Q: The target is an EfeO-type cupredoxin-like domain-containing protein from Aquificota.

Its sequence: MKKVILLLVSFFIVFSCTKTDKPADKVVEIKVSKNGYEPDVIHLKKGQVVLFKITALDEGIGDDYTEKYYGHCFYILPPYDVMVENIKKGETKEAKVKMIYPGKFLFTCPYCSGIFPTKGEIIVH

The starting nanobody, numbered sequentially along its chain: EVQLVESGGGLVRAGGSLRLSCAASLRGLSPSSLVFGWFRQDPGKEREFVAAIDLPNSLTSYPDSVKGRFTISKDNARNAVYLQMNNLKPEDTAVYYCAVVVFIRPTRERYTYWGQGTQVTVSS

Predicted starting complex, target first:
Amino acid sequence: MKKVILLLVSFFIVFSCTKTDKPADKVVEIKVSKNGYEPDVIHLKKGQVVLFKITALDEGIGDDYTEKYYGHCFYILPPYDVMVENIKKGETKEAKVKMIYPGKFLFTCPYCSGIFPTKGEIIVH
Amino acid sequence: EVQLVESGGGLVRAGGSLRLSCAASLRGLSPSSLVFGWFRQDPGKEREFVAAIDLPNSLTSYPDSVKGRFTISKDNARNAVYLQMNNLKPEDTAVYYCAVVVFIRPTRERYTYWGQGTQVTVSS
């Protein structure tokens, strides 16, 4: 069966303006665990270049029987559409994002939905 | 296979309301999460984010341009979302697109699908 979705435009293409090589204006440190994100509400200003540093405090999603752990995720919903995944216990991963859209934008671990309360919001003023 | 169908567009006077619908067919999929979004675009302009909702938690995201006027919500009975648009202004005139990002556990696959769009026209 042909995939009708072959011609879908990636969210990444539509939102490439949020990527930048410029130095960060602000560092935002986030801890993630089975209890969610800390902080889970982040206030930023339009135009800031922000370096998000996400540190996992525990194993995240995995299979205890096989001892395979895929870690936590940090996904900012569209229009930012930024994914940082496979953040394992004790690991810090980063994403640099230019905050060009004012508003309220969710972030979540989309593979943890219904299991952990890993959700938060970014408010861009 | 995922297919999206938008409906509910049309012509309305400034100050009026419309309700857009987006229904997803997720035949053969058991997603860990769905993120539905509405976007809008006039010819020759960039596509603009309007609203998003993360399922199953009904957490919502809006830009300032529609805050307080537009509400995204889910249909509890099926994979569908609505965009309630109140106090419409001529600048809200656009083709409105539904999109869904489908997340699959445990393979950790992510797929994005777009609808065909529905026209919204707001007259003065």

A: Every structure and outcome here is a computed prediction, not a measurement.

Q: How does S33T change affinity for the target?

A: It is predicted to stay about level. In binder CDR1, Ser33 rests against target Pro110. Threonine adds hydrogen bonds to that proline's backbone and to target Ser113, without evident benefit. Serine stays.

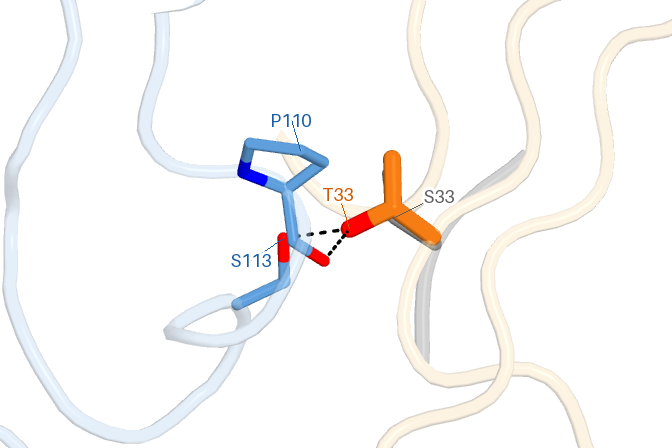
S33T beside target Pro110 and Ser113, with the old side chain gray, the new one orange and target residues blue. These views use one predicted model apiece and draw its polar contacts as dashes; a bond that most other predictions lack is treated as absent in the text.

Q: Any binding penalty from P106T?

A: None predicted, and no bonus either. Neither proline nor threonine at this CDR3 position touches the target consistently, which may explain the indifference. The parent sequence stands.

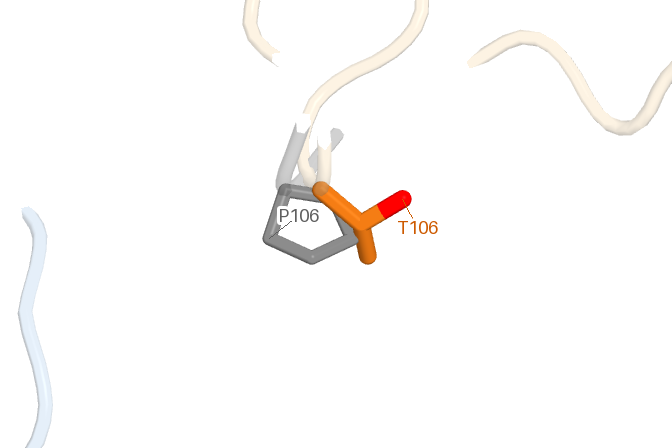
P106T, with no target residue near enough to draw.

Q: Would ordering S61R give me a better binder?

A: No, a far worse one is expected. Binder Ser61 in CDR2 hydrogen-bonds to the backbone of target Leu106. With arginine, the nanobody cannot be placed reliably, perhaps because the long side chain lacks room beside that strand. Serine stays.

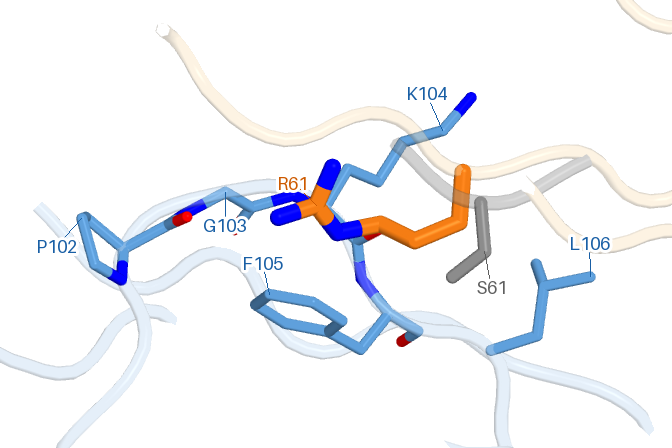
S61R laid onto the earlier design's pose, beside target Pro102 through Leu106.

Q: What does S33V do to affinity?

A: It lowers predicted affinity and is dropped. Valine lies against target Pro110 just as serine does, so the contacts leave the loss unexplained.

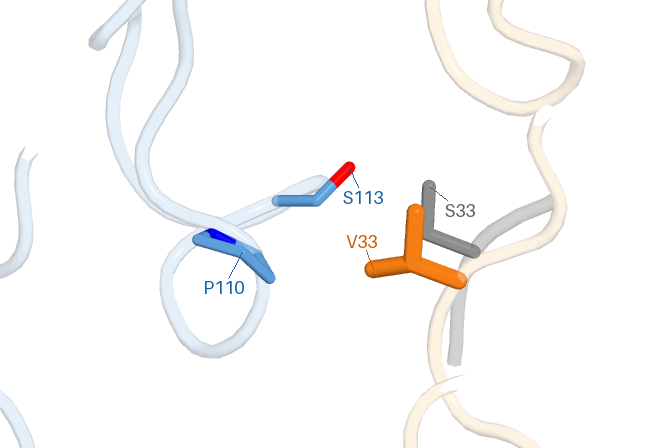
S33V beside target Pro110 and Ser113.

Q: Does V101I carry a binding penalty?

A: No, it's a predicted bonus. Binder Val101 in CDR3 only grazes target Tyr75, while isoleucine settles against target Pro78. Its extra carbon plausibly reaches a nonpolar surface that valine misses. V101I enters the parent sequence.

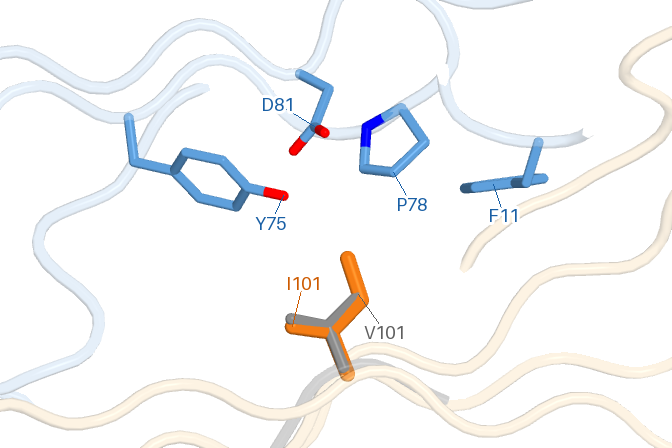
V101I among target Phe11, Tyr75, Pro78 and Asp81.

Q: Would S32M+R110I give me a better binder than I have now?

A: No, it is modelled as worse and set aside. Binder Ser32 in CDR1 loses its hydrogen bond to target Pro110's backbone, and binder Arg110 in CDR3 loses its salt bridge to target Asp81. Both replacements lean on target Tyr111 as the nanobody shifts. Neither substitution can be blamed alone.

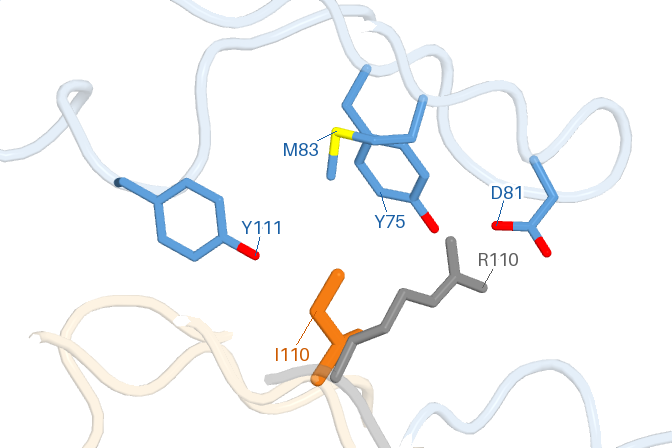
R110I near target Tyr75, Asp81, Met83 and Tyr111.

Q: How does F103L change affinity?

A: Predicted affinity falls sharply. Binder Phe103 in CDR3 nestles against target Tyr75, Pro110 and Tyr111. Leucine keeps the proline and meets target Met83, but loses both tyrosines, and the binder moves. This patch seems to need a broad aromatic ring, so phenylalanine stays.

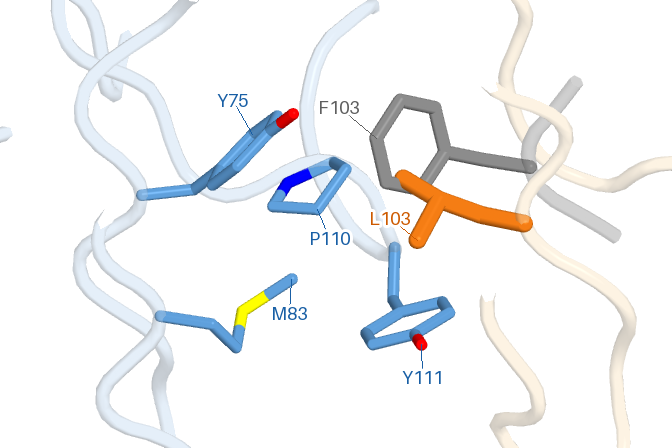
F103L among target Tyr75, Met83, Pro110 and Tyr111.

Q: Any penalty from D54V+S61I?

A: Yes, a large computed one, so neither is kept. Both new CDR2 side chains touch target Leu77, but binder Ser61's hydrogen bond to target Leu106 disappears. So do the backbone bonds from binder Tyr62 and Asp64 to target Lys104 and Pro102. Disrupted pairing along that strand is a plausible cause.

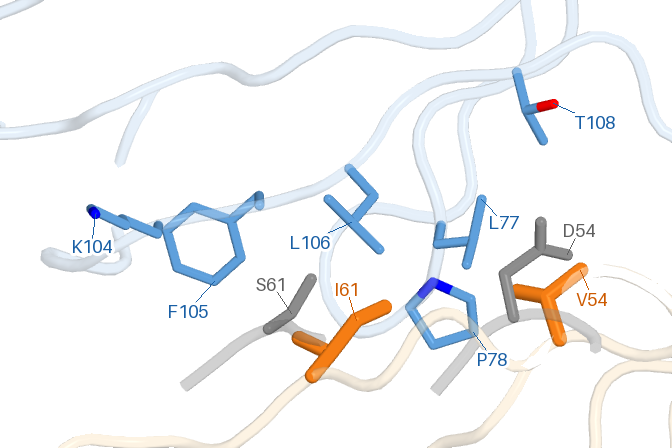
D54V+S61I near target Leu77, Lys104, Phe105 and Leu106.

Q: Would ordering R105Y+R108Y get me a better binder?

A: No, an equivalent one is predicted. In CDR3, binder Tyr108 preserves arginine's contacts with target Tyr70 and Tyr111. Binder position 105 trades a hydrogen bond to target Tyr111's backbone for contact with target Ile61. Neither charge appears essential, but the parent sequence is unchanged.

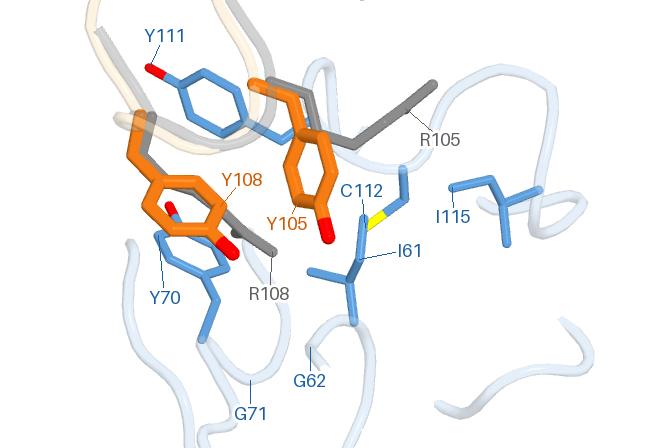
R105Y+R108Y near target Ile61, Tyr70, Tyr111 and Ile115.

Q: How does S32V affect affinity?

A: It raises predicted affinity. Binder position 32 exchanges its hydrogen bond to target Pro110 for nonpolar contact with target Tyr111, while binder Arg105 gains a salt bridge to target Asp63. Either change could contribute. Val32 joins Ile101 in the parent sequence.

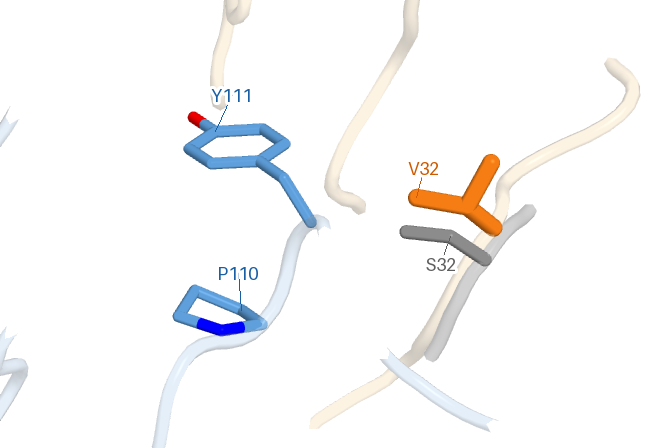
S32V beside target Pro110 and Tyr111.

Q: On this parent sequence, is there a penalty from S33T?

A: Yes, a predicted penalty, so serine stays. Threonine keeps the hydrogen bond to target Pro110 and adds one to target Ser113, but binder Arg105 loses its bridge to target Asp63. The same substitution is neutral in the first step, so its effect apparently depends on the surrounding sequence.

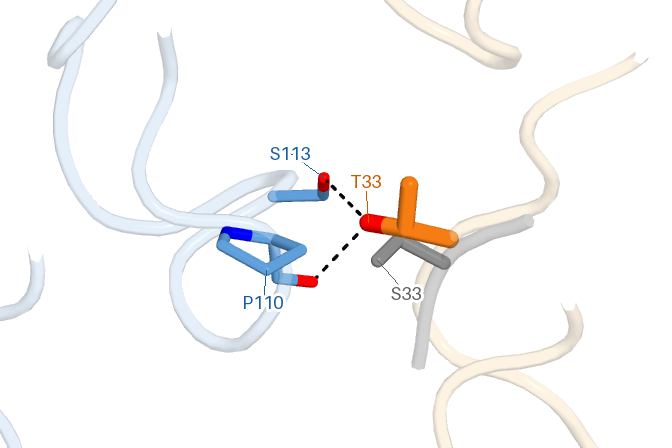
S33T next to target Pro110 and Ser113.

Q: Would L59V+R108F be a better binder to order?

A: No, it is expected to be worse and is discarded. Binder Val59 in CDR2 retains leucine's contacts with target Leu106 and Lys119. Binder Phe108 still meets target Tyr70 and Tyr111, but cannot make arginine's hydrogen bonds to target Asn86 and the Ile61 and Gly71 backbones. The binder also shifts, and the two substitutions' effects cannot be separated.

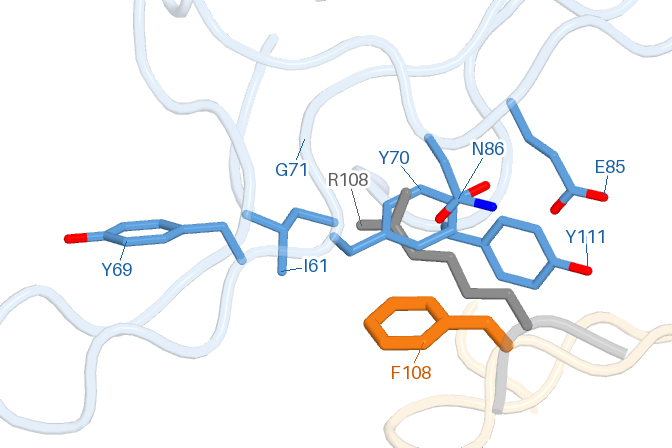
R108F near target Ile61, Tyr70, Gly71, Asn86 and Tyr111.

Q: How does N57S change affinity?

A: Hardly at all, as modelled. Binder Asn57 in CDR2 only skims target Thr108, Ser113 and Lys119, and serine skims just the lysine. There seems little to lose here, and asparagine stays.

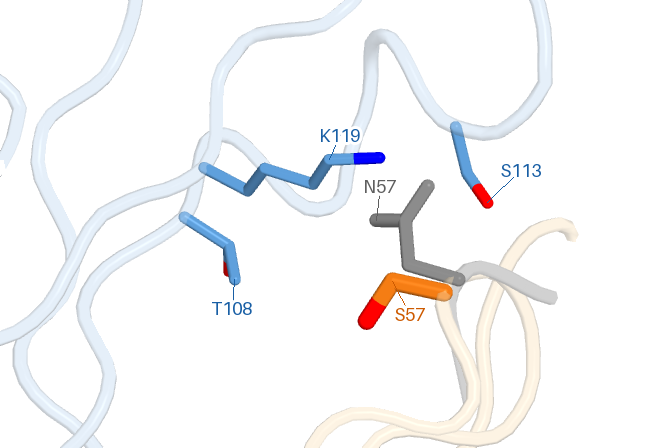
N57S near target Thr108, Ser113 and Lys119.

Q: Any binding cost from F103N?

A: Yes, a heavy predicted cost. The small polar asparagine gives up phenylalanine's fit against target Tyr75, Pro110 and Tyr111, merely brushing target Met83 and Tyr111 as the binder moves. Since nonpolar leucine also fares badly, the ring's size and shape probably matter. Binder Phe103 remains.

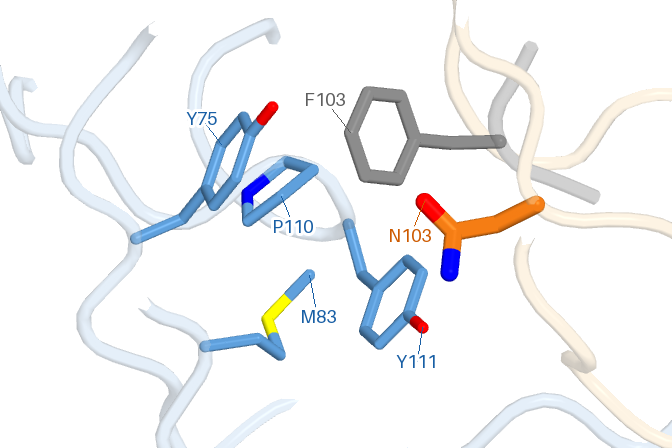
F103N among target Tyr75, Met83, Pro110 and Tyr111.

Q: Would ordering S61D+T107F improve on my current binder?

A: No, it is predicted to be far worse and is dropped. Binder Asp61 bonds to the backbone of target Leu106 instead of Lys104, the nanobody shifts, and binder Tyr62 and Asp64 again lose their backbone pairing. In CDR3, binder Phe107 loses threonine's contact with target Tyr69. Earlier steps cast suspicion on position 61, though this one doesn't isolate it.

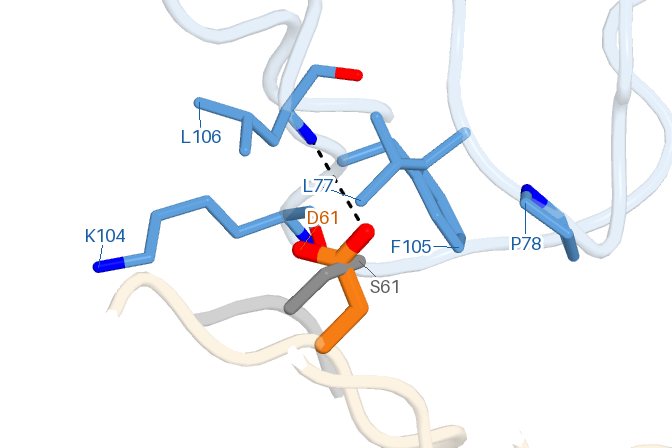
S61D near target Leu77, Pro78 and Lys104 through Leu106.

Q: What does V32S+D54L do to affinity?

A: It raises predicted affinity, and both enter the parent sequence. Binder Asp54 scarcely reaches target Leu77, Leu106 and Thr108, whereas leucine rests against that threonine. Restored binder Ser32 hydrogen-bonds to target Pro110 and Ser113 while touching Tyr111. Only Leu54 separates this design from the lower-ranked V101I design, suggesting that leucine suits this largely nonpolar patch better than a charge does.

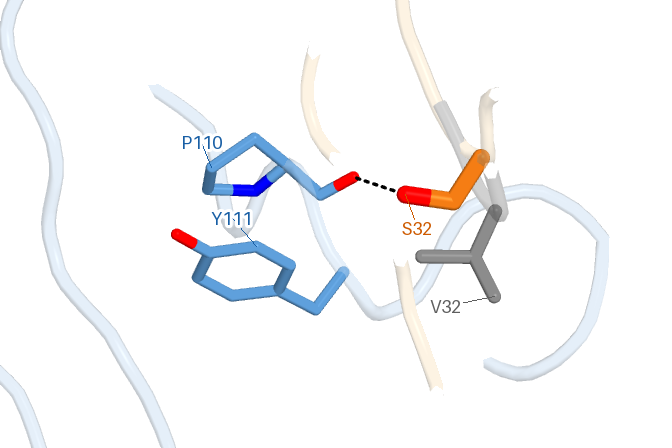
V32S beside target Pro110 and Tyr111.

Q: Any binding penalty from T60K?

A: None is expected, nor any bonus. At this CDR2 position, threonine and lysine both make only glancing contact with target Lys104 and Leu106, so the added charge seems to find no partner. Threonine stays.

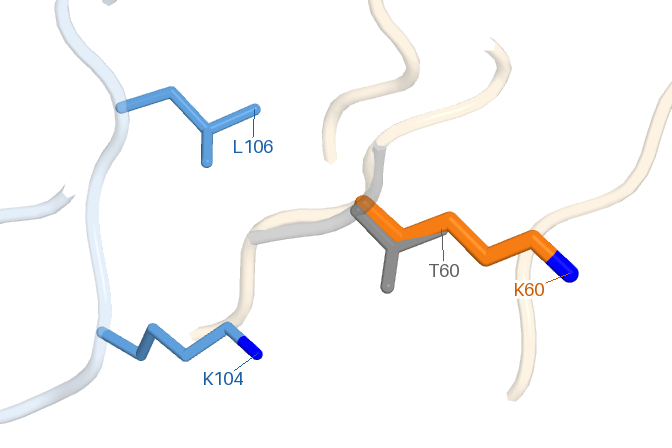
T60K near target Lys104 and Leu106.

Q: Which design comes out best overall?

A: The one carrying D54L+V101I, predicted to be far better than the start, with a confidently modelled interface.

Its sequence: EVQLVESGGGLVRAGGSLRLSCAASLRGLSPSSLVFGWFRQDPGKEREFVAAILLPNSLTSYPDSVKGRFTISKDNARNAVYLQMNNLKPEDTAVYYCAVIVFIRPTRERYTYWGQGTQVTVSS

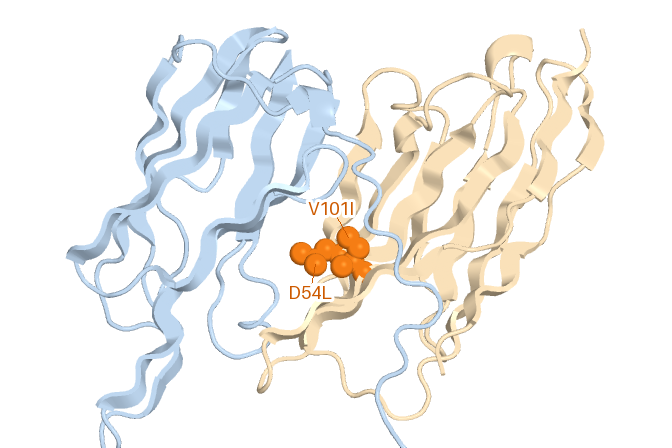
The whole final complex, with the target pale blue, the binder pale orange and the side chains changed by D54L+V101I as orange spheres.

Q: What does this target want from a binder?

A: The predictions favor an aromatic ring at binder position 103, against target Tyr75, Pro110 and Tyr111. They also favor a small serine at binder position 61, where neighboring Tyr62 and Asp64 pair with the target's backbone. Nonpolar reach helps at binder Ile101 and Leu54, which meet target Pro78 and Thr108.

In the binder's CDR1, position 32 can use serine or valine, while neither alternative tried beats Ser33. Binder positions 105 and 108 accept a pair of tyrosines, and the substitutions tried at 57, 60 and 106 matter little.

The predictions argue most strongly against removing the ring at 103 or putting a larger or charged residue at 61. Keeping binder Arg110's salt bridge to target Asp81 also looks prudent, though that rests on a paired substitution.